Minibinder variants against bacterial adenylate kinase

The target is bacterial adenylate kinase: MQLILLGLPGAGKGTQAQLLAQQLGLLHISTGDMFREAVAEGTELGKRAQEFMAAGALVPDEVTIGMLLARIARPDAAEGIMLDGFPRTIPQAEALDAALAAQGRGIDAVLYIQVPEELLMARLTGRWSCTGAGCGAIYHELTNPPAVAGKCDKCGEALSQRADDRPETVTNRLATNRAWTEALAEFYGKQAKLHGIDGTGAPADVTSRLLAALEAVSAQSGKA

The starting minibinder is: SEGRELRLFLRAILEILLRQVNEAKRRGESEERVRELQELYAYHLNILEGVEMEERRQEARARQ

Predicted structure:
Amino acid sequence: MQLILLGLPGAGKGTQAQLLAQQLGLLHISTGDMFREAVAEGTELGKRAQEFMAAGALVPDEVTIGMLLARIARPDAAEGIMLDGFPRTIPQAEALDAALAAQGRGIDAVLYIQVPEELLMARLTGRWSCTGAGCGAIYHELTNPPAVAGKCDKCGEALSQRADDRPETVTNRLATNRAWTEALAEFYGKQAKLHGIDGTGAPADVTSRLLAALEAVSAQSGKA
Amino acid sequence: SEGRELRLFLRAILEILLRQVNEAKRRGESEERVRELQELYAYHLNILEGVEMEERRQEARARQ
């Protein structure tokens, strides 16, 4: 089973991808993990990717595709994959489809976790991080507030809102990611593979909706 | 750990890119140029969030 998870920042895509991959016995492949592994292993593609990132540039599609294809060719990917953050572009999606087809495989479903923009704004802008060295505690003013405003419960150090969580930055980030996500949703929607999932409510409820959608896909495909 | 080094590296790049966005706006550069810089910022931030998610997963497993 080959799945793609789509969702805007703040939709809970990464958390749901991890939970689903674990429950379904799928290999969770995220963009961050793929880059981290390639850099750590010192592969030629990993070195090239690092050079583009060091220059503040986009990693070219051919480098990203090459890294993804190398990752999915490994034996632990044979029983199925959950892609998170891939594809991001239409060329990446086309290359992924072609590579899977050459193996007699394909994308079975694209699950689009949908959350109203006002909720995404609240989730992203409400996040506050501990400034204490080595602490790393994360708080959220609506869902996980600190006991004392502005102070970490674990170490007592000040909490700070990172620049990437400030409202203007979040607004621009959501607009950019929406443009990318809508292009991919259209691409896979034309293949009848796109399934919209309500991303509101408790995380466990979202997981249940995702599992129900996958049961329907598996029943229709006649997977044997 | 390589994950910590990649995270710190991406944080530095994001700081540079955000400064470039703000400078391009202040200088009145084209809307297309500002959008291009914002896309670079969002791209690297998406990668960083994946890296940070994996670090939290590894920390949680280490506490078991």

All structures and binding outcomes here come from prediction, and none has been measured.

The first design changes binder valine 51 to glutamine, with a large loss of predicted affinity. Val51, on helix 2, rests against target Gly32, whereas the variant cannot be placed on the target with confidence. A longer, polar side chain may not fit so near the target backbone.

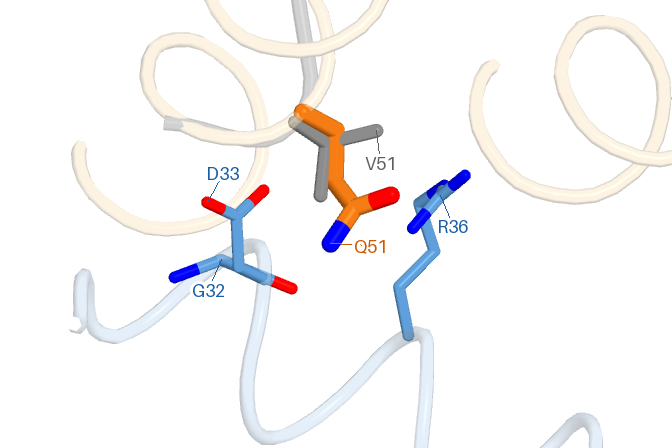
Valine 51 to glutamine, laid onto the parent's pose, with the old side chain gray, the new one orange, and target Gly32, Asp33 and Arg36 blue. The close-ups each come from a single predicted structure, whose polar contacts are dashed; only those that persist from model to model count as bonds in the text.

When histidine 44 to leucine is introduced into the parent sequence, meaning the best design so far, predicted binding is greatly weakened. His44, on helix 2, touches target Met53, Gly56 and Ala57 and hydrogen-bonds to the Ala57 backbone. Leucine cannot make that bond, which may be why no reliable binding mode emerges.

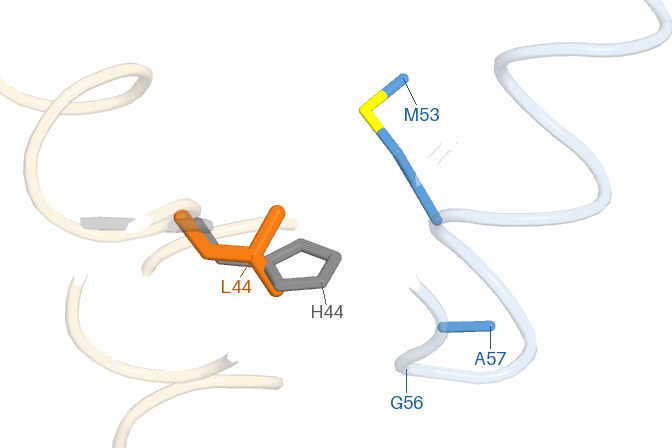
Histidine 44 to leucine, laid onto the parent's pose, beside target Met53, Gly56 and Ala57.

The arginine 11 to glutamate variant is predicted to bind less tightly than the parent. Arg11, on helix 1, forms a salt bridge with target Asp164 despite lying against the like-charged Arg162. The variant's placement is uncertain, but glutamate would plausibly turn the attraction to Asp164 into repulsion.

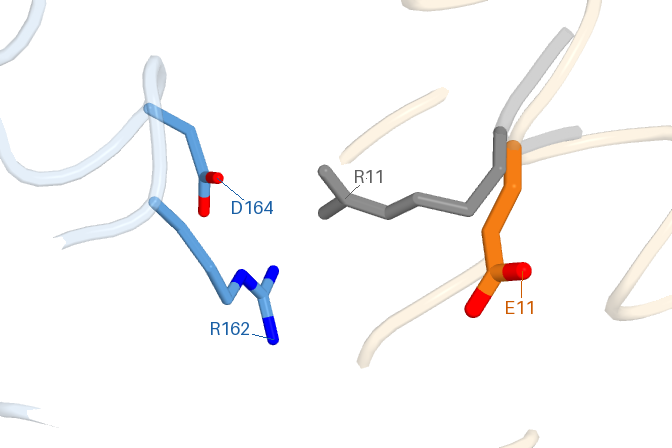
Arginine 11 to glutamate, near target Arg162 and Asp164.

With arginine 57 to glutamine, modelled binding gets much worse. Arg57, late in helix 2, lies against target Gln18 and hydrogen-bonds to it. The variant has no dependable pose, and the original contacts do not explain so large a loss.

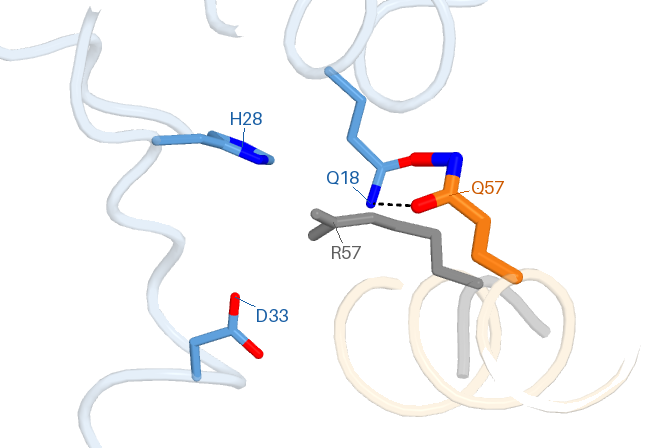
Arginine 57 to glutamine, with target Gln18, His28 and Asp33.

Following the mutation of glutamate 49 to tyrosine, the binder is expected to bind far less tightly. Glu49, on helix 2, forms salt bridges with target Arg127 and Arg173. A bulky, neutral ring cannot replace that charge pairing, probably the reason no convincing complex is obtained.

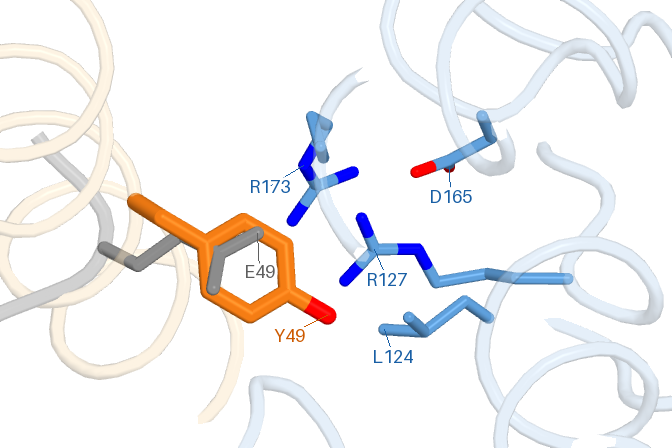
Glutamate 49 to tyrosine, with target Arg127, Asp165 and Arg173.

Tyrosine 43 to threonine brings a large loss of predicted affinity. Tyr43, on helix 2, nestles against target Leu58, Val59 and Arg88 and hydrogen-bonds to the Val59 backbone. Threonine is presumably too short to span this space, and the variant's position is unresolved.

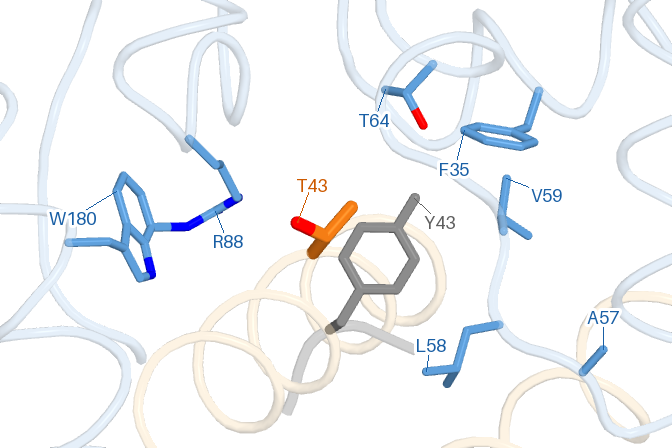
Tyrosine 43 to threonine, with target Leu58, Val59 and Arg88.

When glutamate 2 to methionine is introduced, predicted binding is weakened. Either side chain, at the start of helix 1, touches target Ala40, and binder Tyr41 gains contact with target Asp164. These contacts leave the decline unexplained.

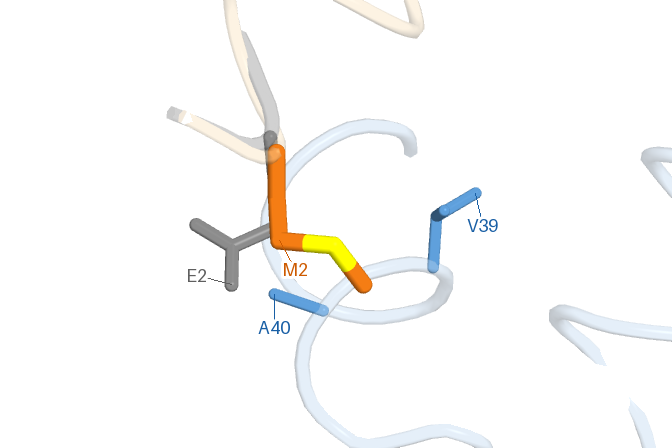
Glutamate 2 to methionine, beside target Val39 and Ala40.

The isoleucine 16 to arginine variant is predicted to bind far more tightly than the parent. Ile16, on helix 1, has no consistent partner, whereas arginine hydrogen-bonds to the backbone of target Ala54. Its length and donor groups likely let it reach a carbonyl that isoleucine cannot use. Although binder Lys25 loses its salt bridge with target Glu168, this design becomes the parent sequence.

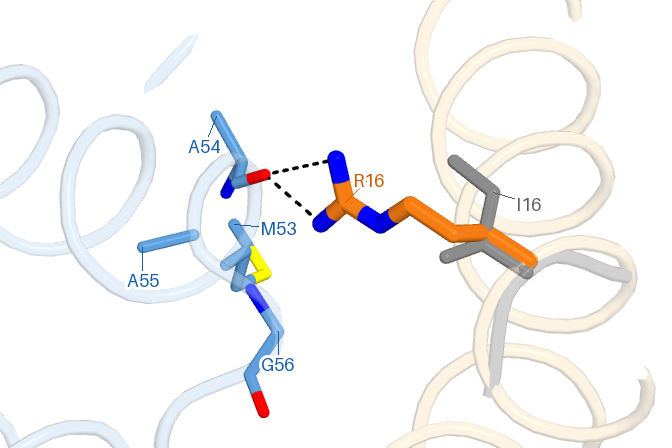
Isoleucine 16 to arginine, beside target Met53 through Gly56.

With leucine 45 to aspartate, modelled binding gets much worse. Leu45, on helix 2, lies against target Asp164 and Arg173. Aspartate forms a salt bridge with Arg173 but gives up the Asp164 contact, and, amid other rearrangements, binder Arg11 loses its bridge to Asp164. Negative charge beside that target acid probably costs more than the new pairing returns.

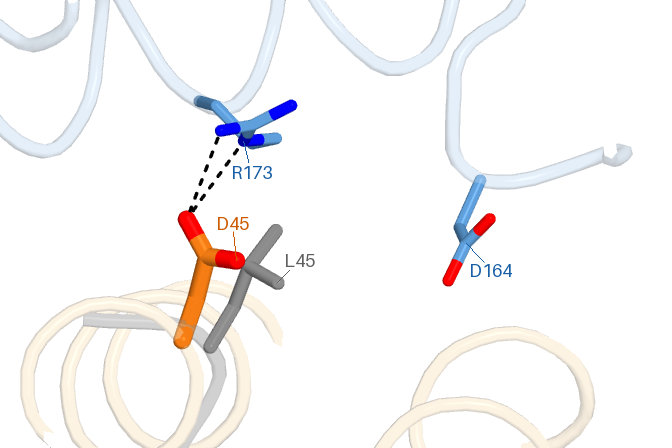
Leucine 45 to aspartate, with target Asp164 and Arg173.

Following leucine 45 to lysine, the binder is expected to bind about as tightly as the parent. Lysine keeps leucine's contacts and adds a salt bridge with target Asp164. Elsewhere, binder Leu18 meets target Ala163, while binder Glu52 loses its bridge to target Arg162. These changes may cancel, and Leu45 stays.

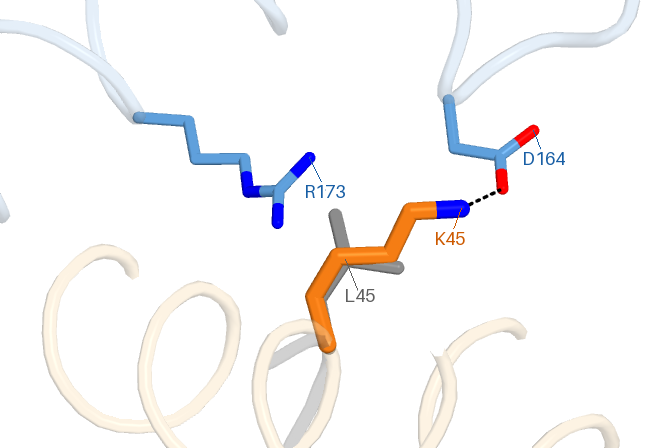
Leucine 45 to lysine, with target Asp164 and Arg173.

Leucine 6 to phenylalanine gives a gain in predicted affinity. Leu6, on helix 1, touches target Phe35 and Arg36; the ring keeps both and extends to target Val39 and Met53, apparently covering a largely nonpolar patch more fully. Binder Ile47 also gains contact with target Gly32, binder Met53 meets target Gln18, and the Lys25 salt bridge returns. Phe6 joins Arg16 in the parent sequence.

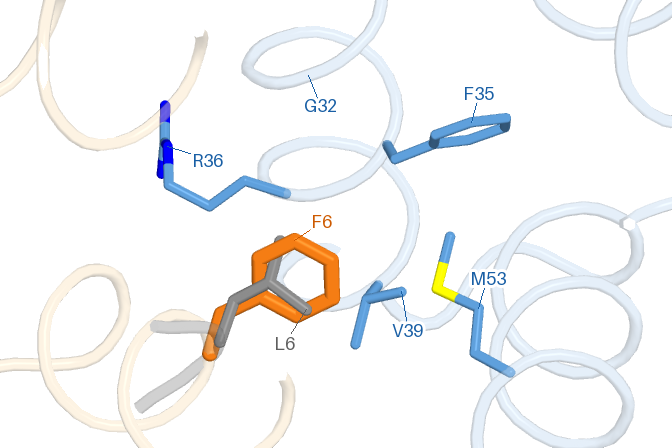
Leucine 6 to phenylalanine, with target Phe35, Arg36, Val39 and Met53.

When tyrosine 43 to arginine is introduced, predicted binding is greatly weakened. Arginine touches target Leu58 and Trp180 but loses tyrosine's contacts with Val59 and Arg88, including the backbone hydrogen bond. Neighboring binder His44 also loses its bond to target Ala57. Taken with the threonine result, this suggests that the site favors tyrosine's ring and hydroxyl, and that length alone is not enough.

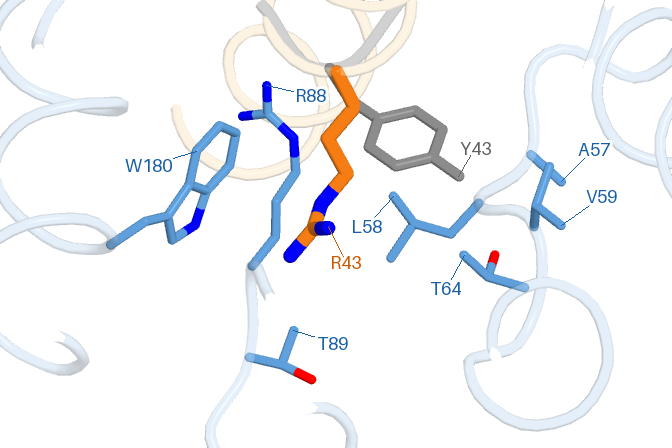
Tyrosine 43 to arginine, with target Leu58, Val59, Arg88 and Trp180.

The design combining phenylalanine 6 to leucine with glutamine 38 to arginine is predicted to bind far less tightly than the parent. Leu6 gives up target Val39 and Met53, while position 38, on helix 2, touches target Asn172 with either side chain. Undoing the earlier gain likely contributes, but Arg38 is not tested alone and may add a cost.

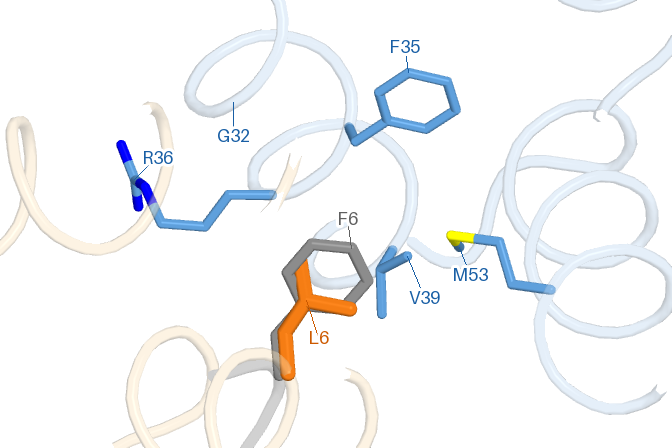
Phenylalanine 6 to leucine, with target Phe35, Arg36, Val39 and Met53.

With glycine 3 to isoleucine and glycine 50 to glutamine together, modelled binding gets better. On helix 1, Gly3 only grazes target Arg36, whereas Ile3 rests against it, and binder Glu2 gains a salt bridge to the same arginine. On helix 2, Gly50 scarcely reaches target Ser30. Gln50 sits against target Ser30 and Gly32 and hydrogen-bonds to the backbones of Thr31, Gly32 and Asp84, as well as the Asp84 side chain. An amide both donates and accepts hydrogen bonds, which should suit this polar site, but neither mutation can be credited separately. Both enter the parent sequence.

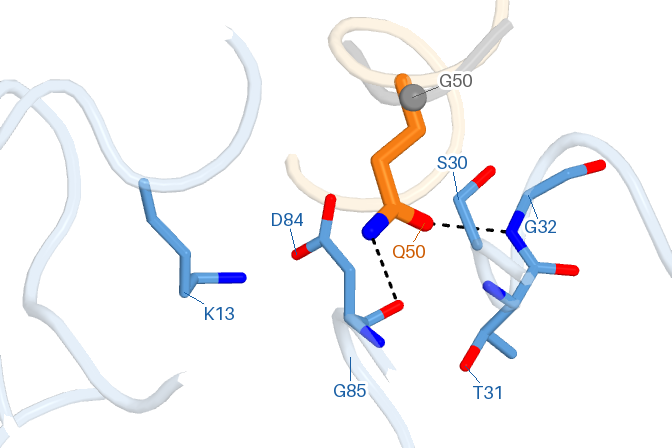
Glycine 50 to glutamine, with target Ser30, Thr31, Gly32 and Asp84.

Following arginine 57 to asparagine, the binder is expected to bind about as tightly as before. In this parent, Arg57 simply leans on target Gln18, and asparagine substitutes a hydrogen bond. Arginine is retained but appears dispensable here. Why glutamine fares so differently is unclear, though it is tested in another parent.

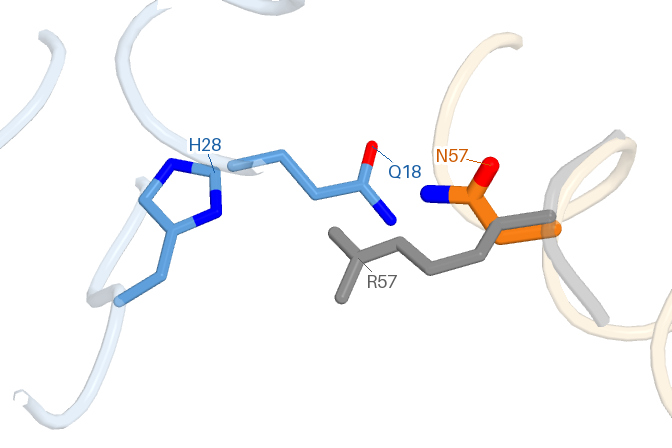
Arginine 57 to asparagine, near target Gln18 and His28.

Changing binder methionine 53 to glutamate leaves predicted affinity about level. This helix 2 methionine lies across target Gly14, Thr15 and Gln18. Glutamate drops those contacts and approaches the like-charged target Asp84, so the contacts do not explain the tolerance. The parent keeps methionine.

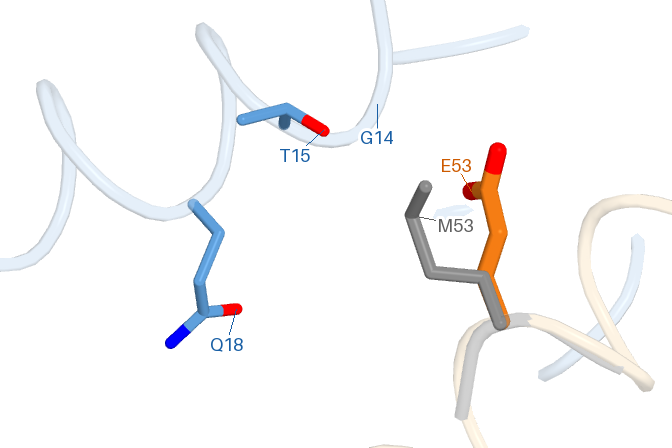
Methionine 53 to glutamate, with target Gly14, Thr15 and Gln18.

When leucine 8 to arginine and methionine 53 to leucine are introduced into the parent sequence, predicted binding is essentially unchanged. Position 8, on helix 1, makes no lasting target contact in either form, and Leu53 keeps target Gly14 and Gln18 while losing Thr15. Both positions seem permissive, and neither mutation is carried forward.

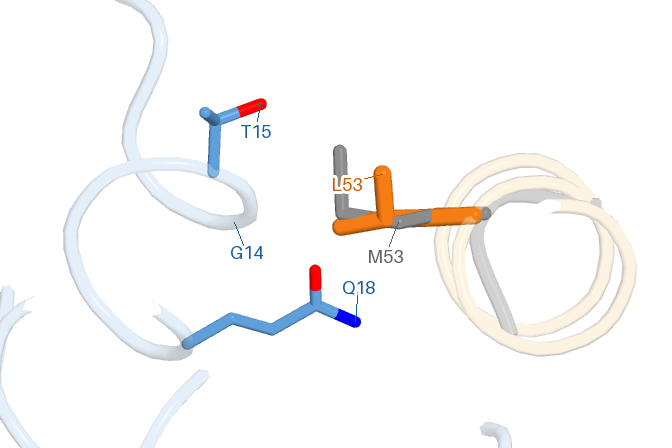
Methionine 53 to leucine, with target Gly14, Thr15 and Gln18.

The best design overall carries glycine 3 to isoleucine, leucine 6 to phenylalanine, isoleucine 16 to arginine and glycine 50 to glutamine. It has a confidently modelled interface and is predicted to bind far better than the start. Its sequence is: SEIREFRLFLRAILERLLRQVNEAKRRGESEERVRELQELYAYHLNILEQVEMEERRQEARARQ

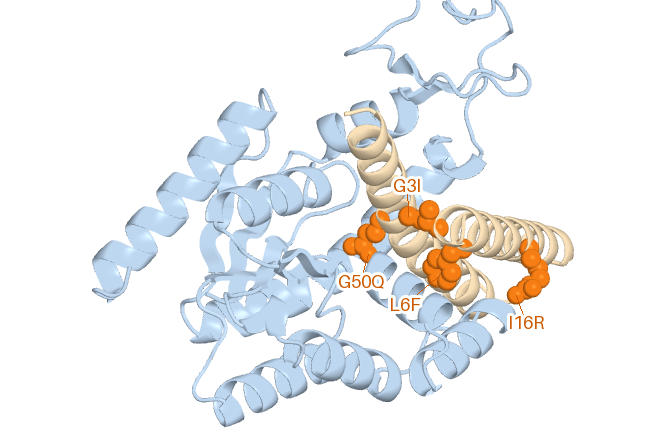
The final complex, with the target pale blue, the binder pale orange, and side chains that differ from the start as orange spheres.

Against this target, the predictions favor a binder anchored through helix 2. Tyr43 and His44 supply rings that hydrogen-bond to the backbone of the target loop at Val59 and Ala57, Glu49 supplies an acid for target Arg127 and Arg173, and Val51 fits a compact, nonpolar group against target Gly32. On helix 1, they favor an aromatic Phe6 for the patch around target Phe35, a long donor in Arg16 for the target Ala54 backbone, a positive Arg11 beside target Asp164, and glutamate over methionine at position 2. Nonpolar Ile3 and polar Gln50 are favored as a pair over glycines.

Binder positions 8 and 53 appear to allow variation, position 45 accepts leucine or lysine, and position 57 tolerates asparagine, though glutamine there warrants caution. The predictions argue against placing acids at binder positions 11 or 45 near target Asp164, putting glutamine at 51, removing the charge at 49, or giving up the hydrogen-bonding rings at 43 and 44.